The target is an HTH MarR-type domain-containing protein from the Rhizobium/Agrobacterium group, possibly a single domain of the full protein.

Target sequence: MKANSSITSCNCFAIRQAARFVSQLYERHYAKAGITAAQFSLLVYIAEAEKAGMADIAEAMVMERTTLVRALKPLERDGYVVSEPEGKGSRKLLLTLPPKGLQKLNEAVECWHAAQAEYVALVGAQRADDLRQMLLAIPSGKAA

The site is mostly helical, taking in the target's Ala37 to Ala49, Ala60 to Met63, and Leu105 to Gln116. The binder is a minibinder that meets it with two helices and an N-terminal loop.

Starting design: QRRRVSLEVADSPMAWFFDDQLDQVDRRNGGGDGEEARRKRRRILRAARRVMRRLRRAAAAEQ

All structures and binding outcomes here are predictions from modeled complexes, not measurements. Each round mutates the incumbent, the best design so far, and is judged against it.

What is the likely effect of Val9Glu/Gln21Trp? Likely a large loss in binding. In the binder's first helix, Val9 packs against target Val109 and Trp112, while Gln21 hydrogen-bonds to the backbone of target Met61 and Val62. The variant has no reliable placement. A charge on a greasy patch or the loss of the amide could each be responsible.

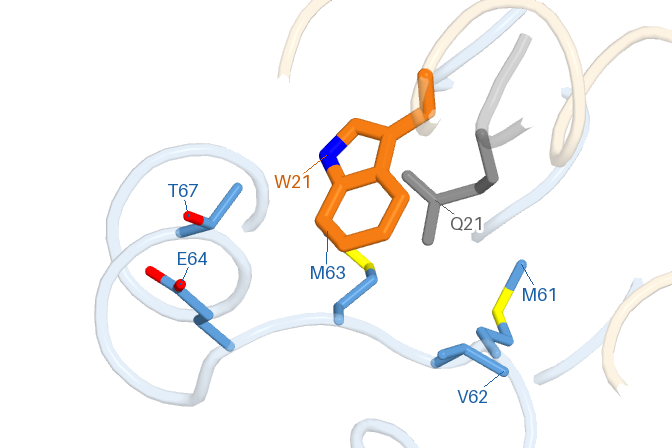
Gln21Trp, laid onto the earlier pose near target Met61, Val62 and Met63, with the old side chain gray, the new orange and target residues blue. Here and below, any dashes link polar atoms that lie close in one sampled model; the text goes by what most predictions agree on, which may be fewer bonds.

Does Ala10Pro cost any predicted binding? Yes, binding is lost. Ala10, in the first helix, only grazes target Val44, and the variant's position is uncertain. Proline lacks a backbone NH and may distort the helix.

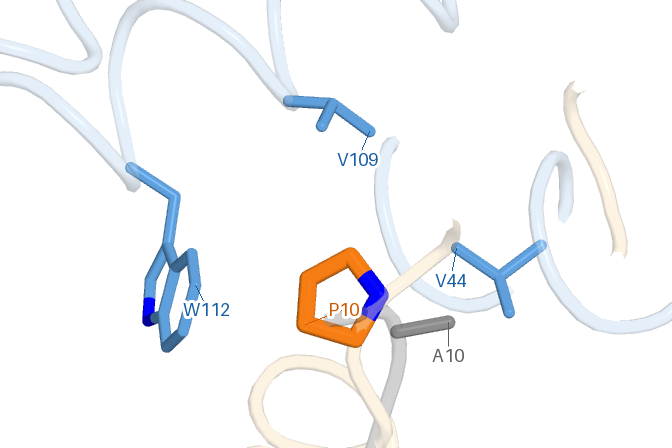
Ala10Pro near target Val44, Val109 and Trp112.

Is Phe18Arg bad news for modeled binding? Yes, binding suffers badly. The first helix's Phe18 rests on target Met61, and with arginine no convincing complex emerges. A charged group is probably a poor substitute for an aromatic ring against methionine.

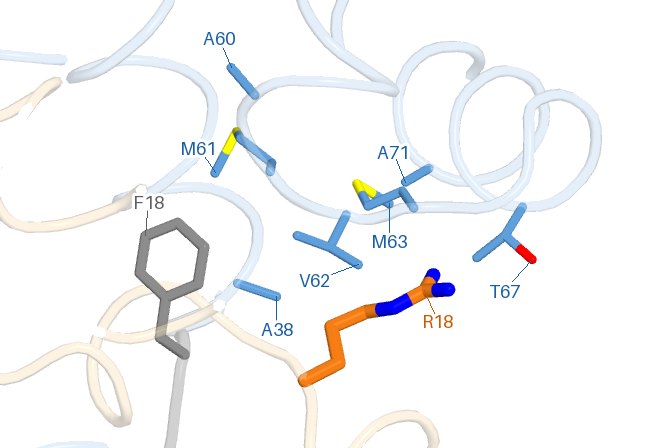
Phe18Arg, laid onto the earlier pose near target Met61, Val62 and Met63.

Is Val5Ile expected to let the binder engage the target more strongly? Yes, more strongly. Val5, in the N-terminal loop, has no steady contact, whereas isoleucine reaches target Val44, Leu105 and Val109. One extra carbon seems enough to tie the loop to this hydrophobic patch. Binder Arg54 also gains a hydrogen bond to target Tyr45. This variant becomes the incumbent.

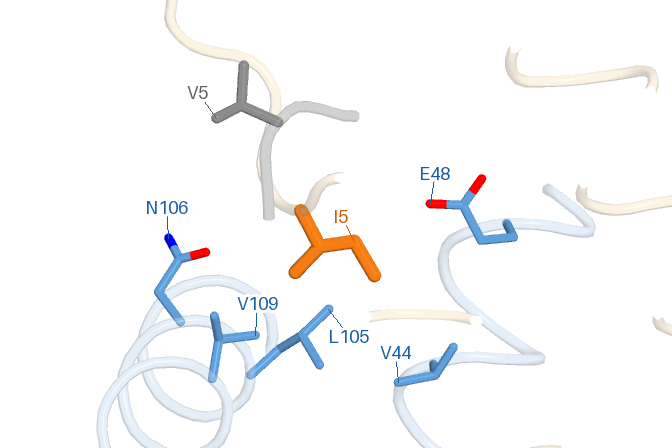
Val5Ile near target Val44, Leu105 and Val109.

What does Gln21Met probably do to binding? It likely weakens it greatly. Methionine cannot replace Gln21's hydrogen bonds to the backbone of target Met61 and Val62, and the variant finds no dependable fit. This design appears to need a polar group there.

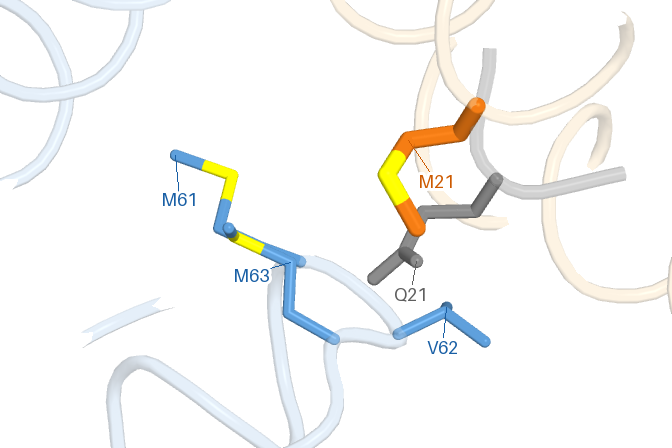
Gln21Met near target Met61, Val62 and Met63.

Does Phe17Tyr carry a predicted cost in binding? Yes, a heavy one. Phe17, in the first helix, lies against target Ser41, Met61 and Met63. Tyrosine keeps the ring and adds only a hydroxyl, yet the variant cannot be placed with confidence. The contacts do not explain why.

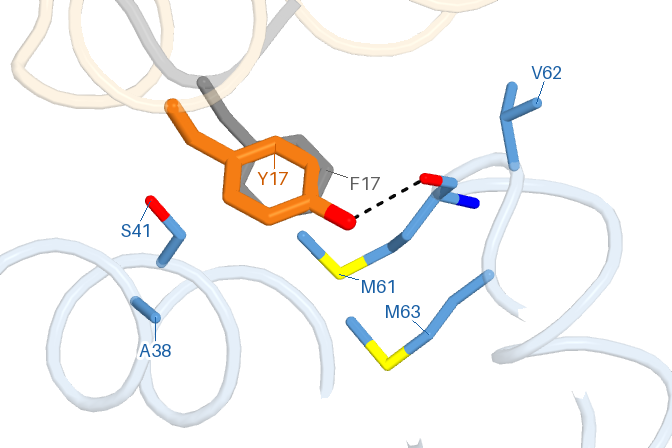
Phe17Tyr near target Ser41, Met61 and Met63.

Is Val51Ser bad news for predicted binding? Yes, very bad. Val51, in the second helix, packs on target Tyr45 and Ala60. The serine variant has no settled pose, plausibly because a small polar side chain covers that nonpolar surface poorly.

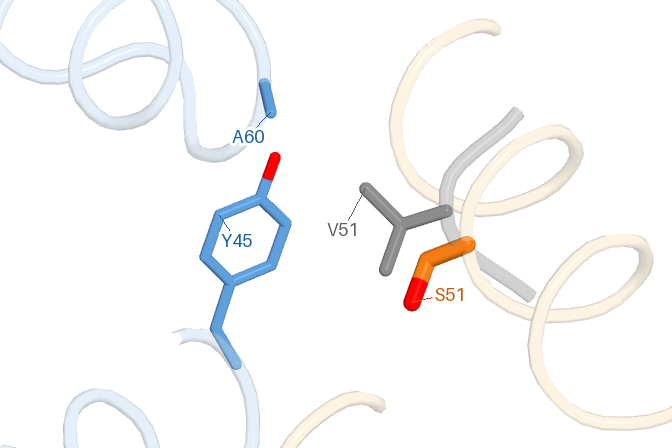
Val51Ser near target Tyr45 and Ala60.

Will Arg43Leu give a tighter grip in the model? No, a far weaker one. In the incumbent, Arg43 leans from the second helix onto target Val62. Leucine ought to suit a valine, but the complex becomes uncertain, so arginine's reach or charge may matter more.

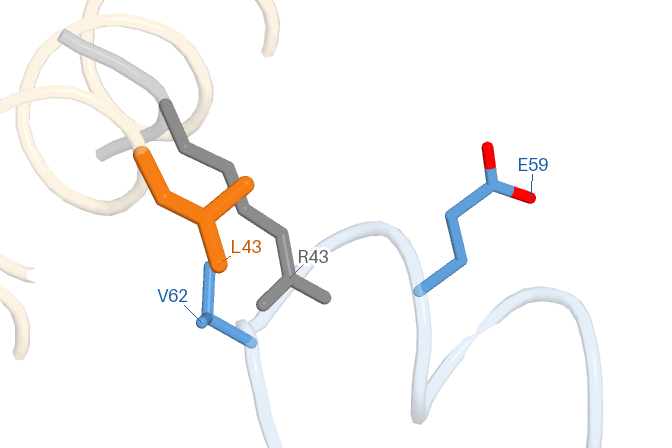
Arg43Leu near target Glu59 and Val62.

What is the likely result of Ala47Gly? Likely a steep drop in binding. Ala47 just brushes target Ala60 and Val62, and the variant has no clear docking position. With so little contact at stake, glycine's tendency to loosen a helix, here the second, is a plausible cause.

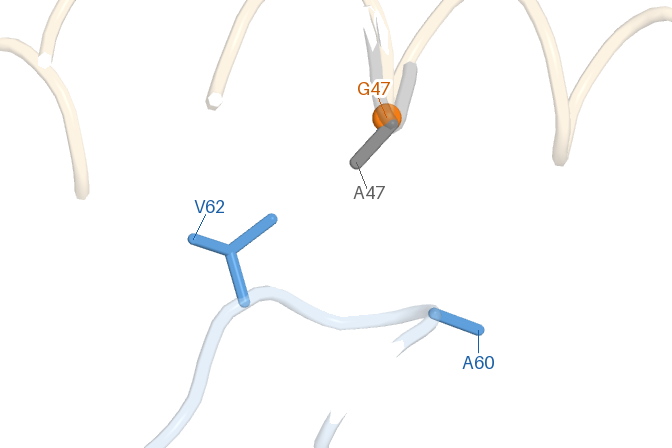
Ala47Gly near target Ala60 and Val62.

Does Ala10Pro/Phe18His cost us any modeled binding? Yes, a great deal. The pair puts proline beside target Val44 and a smaller, more polar ring where Phe18 meets target Met61, leaving no trustworthy pose. Proline alone is already unfavorable, so histidine's share is unclear.

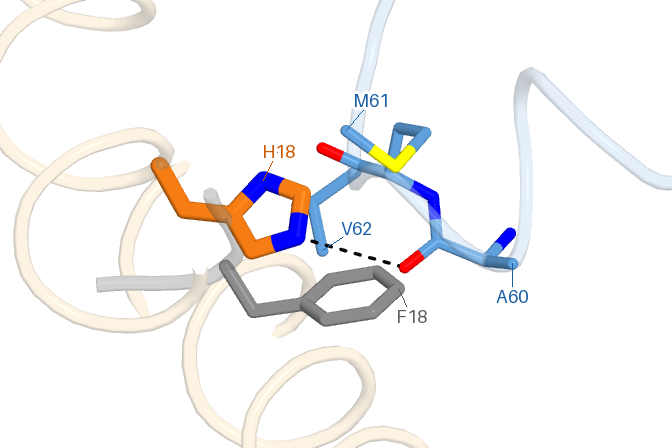
Phe18His near target Ala60, Met61 and Val62.

Should Phe17Tyr/Leu55Phe be bad news for binding? No, good news: predicted binding rises. Tyr17 keeps the packing on target Ser41, Met61 and Met63 and adds a hydrogen bond to the Met61 backbone, while binder Gln21 loses its own bond to that backbone. In the second helix, Leu55 touches target Glu48, and the broader phenylalanine reaches Tyr45 too. Binder Glu8 also settles against target Trp112.

Since Phe17Tyr alone fares badly, its effect evidently depends on position 55. Leu55Phe is never tried alone, so the gain belongs to the pair, and both mutations are carried forward.

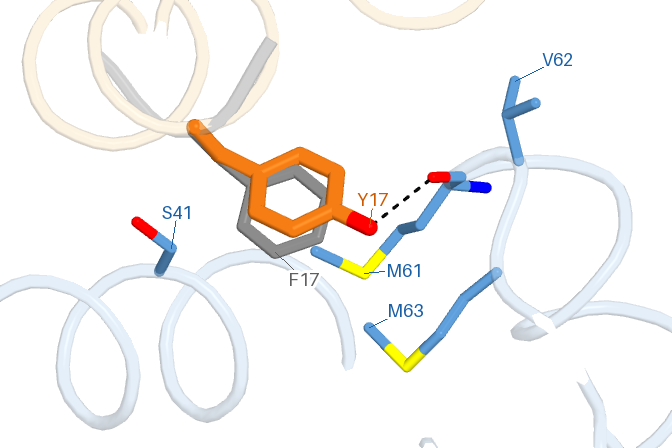
Phe17Tyr near target Ser41, Met61 and Met63.

Will Glu35Asp strengthen the predicted engagement? No, it weakens it sharply. Neither residue makes steady target contact from this second-helix position. Yet binder Met14 loses target Val44, and binder Val51 and Phe55 both lose target Tyr45. Aspartate favors helices less than glutamate does, so it may shift the scaffold and disturb distant packing.

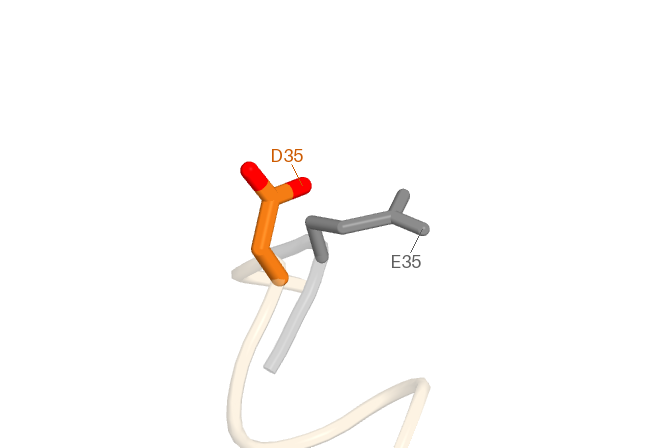
Glu35Asp, with the old binder laid onto the new pose and no target residue close enough to draw.

What effect is Tyr17Ile likely to have? Likely a large loss in binding. Isoleucine offers neither the ring that lies on target Ser41, Met61 and Met63 nor the hydroxyl for the Met61 backbone. No reliable complex results, suggesting that hydrophobicity alone is insufficient here.

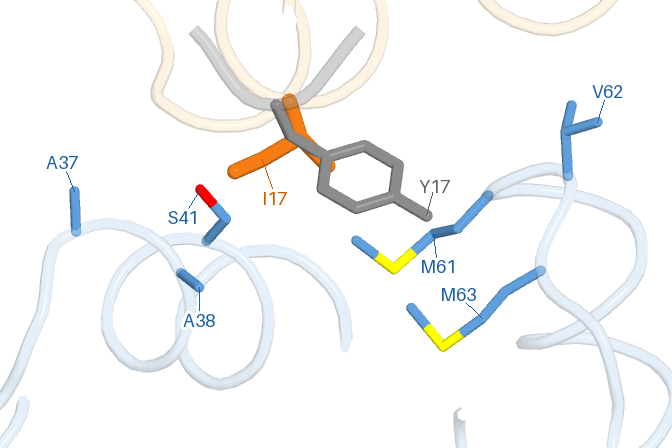
Tyr17Ile, laid onto the earlier pose near target Ser41, Met61 and Met63.

Is Arg54Ser/Phe55Ile expected to cost any binding? Yes, much is lost. Arg54 hydrogen-bonds to target Tyr45 and packs on Ala49, while Phe55 covers target Tyr45 and Glu48. The variant's placement is doubtful. Both replacements shorten the second helix's reach toward Tyr45, but their effects cannot be separated.

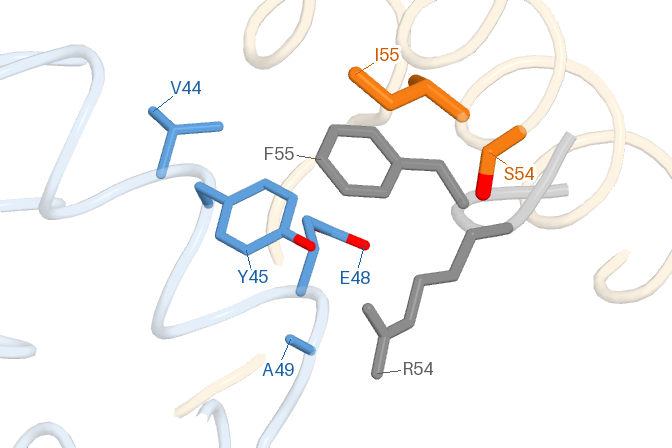
Arg54Ser/Phe55Ile near target Tyr45, Glu48 and Ala49.

Is Val9Phe bad news for computed binding? Yes, binding suffers. Phenylalanine keeps valine's contacts with target Val109 and Trp112 and adds Phe40 and Val44. Those extra contacts do not account for the loss, though the ring may crowd a space that valine already fits.

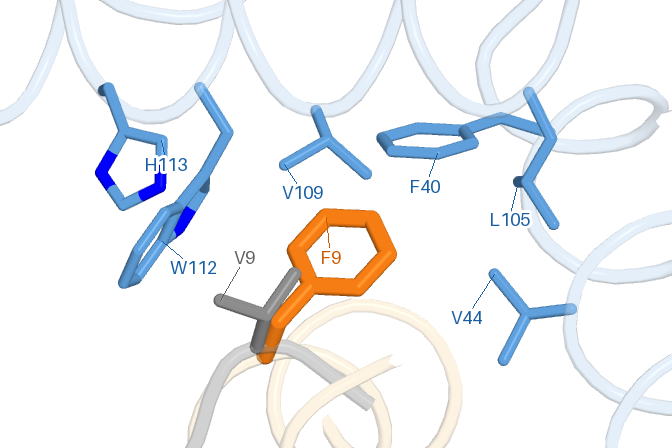
Val9Phe near target Phe40, Val44, Val109 and Trp112.

Will Arg43Phe let the modeled binder hold on more strongly? No, far less strongly. With a ring replacing the arginine that rests on target Val62, the pose is unresolved. As with leucine, the result hints that this position prefers a long, flexible, charged side chain.

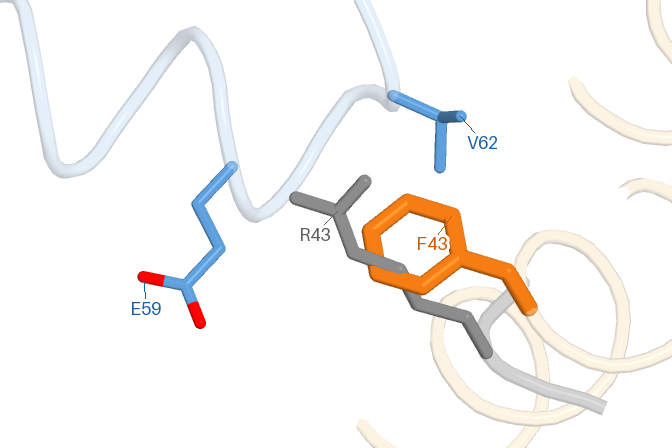
Arg43Phe near target Glu59 and Val62.

What is the probable effect of Glu8Phe? Likely a major loss in binding. Glu8, in the first helix, packs on target Trp112. Phenylalanine might seem a natural partner for tryptophan, but the variant has no credible fit, and the contacts offer no explanation.

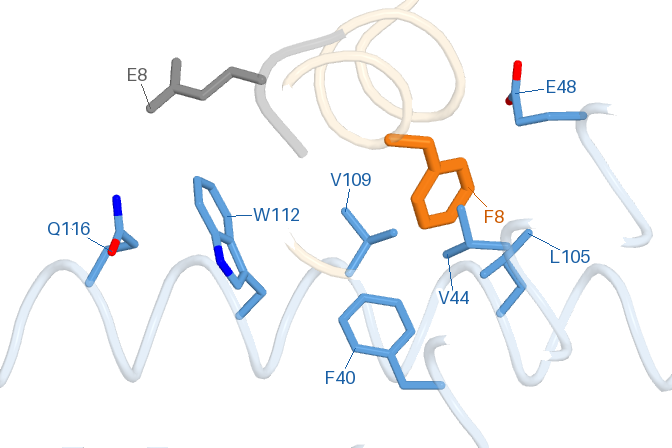
Glu8Phe, laid onto the earlier pose near target Val109, Trp112 and Gln116.

Does Pro13Ala cost anything in predicted binding? No, it gains binding. Pro13 packs on target Phe40, Ser41 and Val44, and its backbone hydrogen-bonds to Ser41. Alanine gives up the Ser41 packing but keeps the rest. Restoring a backbone NH probably steadies the first helix, and the mutation is kept.

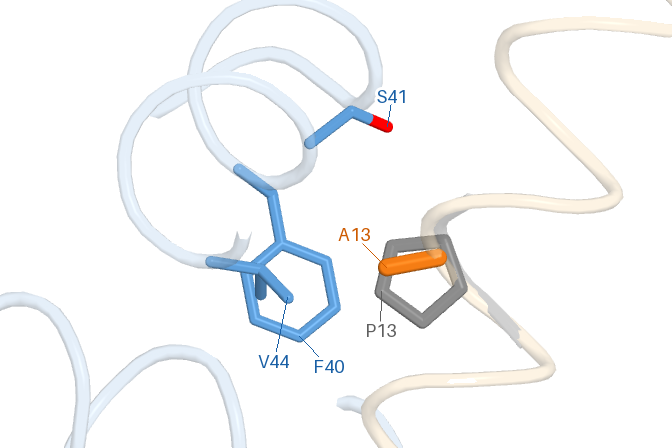
Pro13Ala near target Phe40, Ser41 and Val44.

The best design overall carries Val5Ile/Pro13Ala/Phe17Tyr/Leu55Phe. It is predicted to bind far better than the starting design, with a confidently modeled interface.

Final design: QRRRISLEVADSAMAWYFDDQLDQVDRRNGGGDGEEARRKRRRILRAARRVMRRFRRAAAAEQ

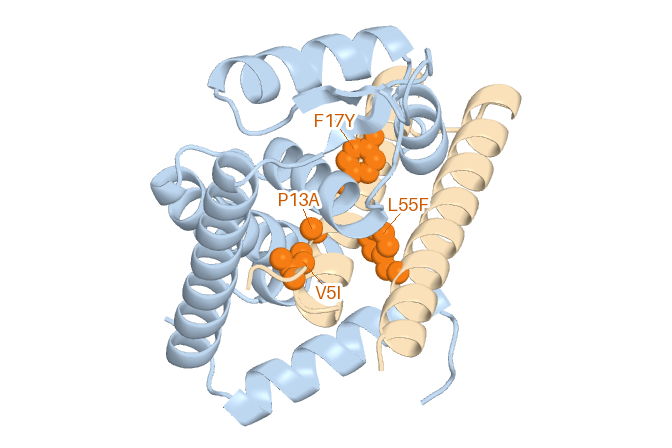
The final complex, with the target pale blue, the binder pale orange and side chains that differ from the start as orange spheres.

The predictions favor a binder that covers the target's hydrophobic surface with well-sized side chains. Binder Ile5 suits target Val44, Leu105 and Val109, and a compact Val9 suits target Val109 and Trp112, with binder Glu8 and Ser12 also meeting that tryptophan. A small, helix-friendly Ala13 fits against target Phe40 and Val44.

Around target Met61, the models prefer aromatic rings at binder positions 17 and 18, with tyrosine at 17 favored only alongside Phe55. Target Tyr45 is best served by nonpolar packing from binder Met14, Val51 and Phe55, plus a hydrogen bond from Arg54.

The predictions argue against proline at binder positions 10 and 13, glycine at 47, aspartate at 35, serine at 51 and arginine at 18. They also discourage phenylalanine at 8 or 9 and hydrophobic replacements for Gln21 or Arg43, even where the neighboring target surface looks greasy.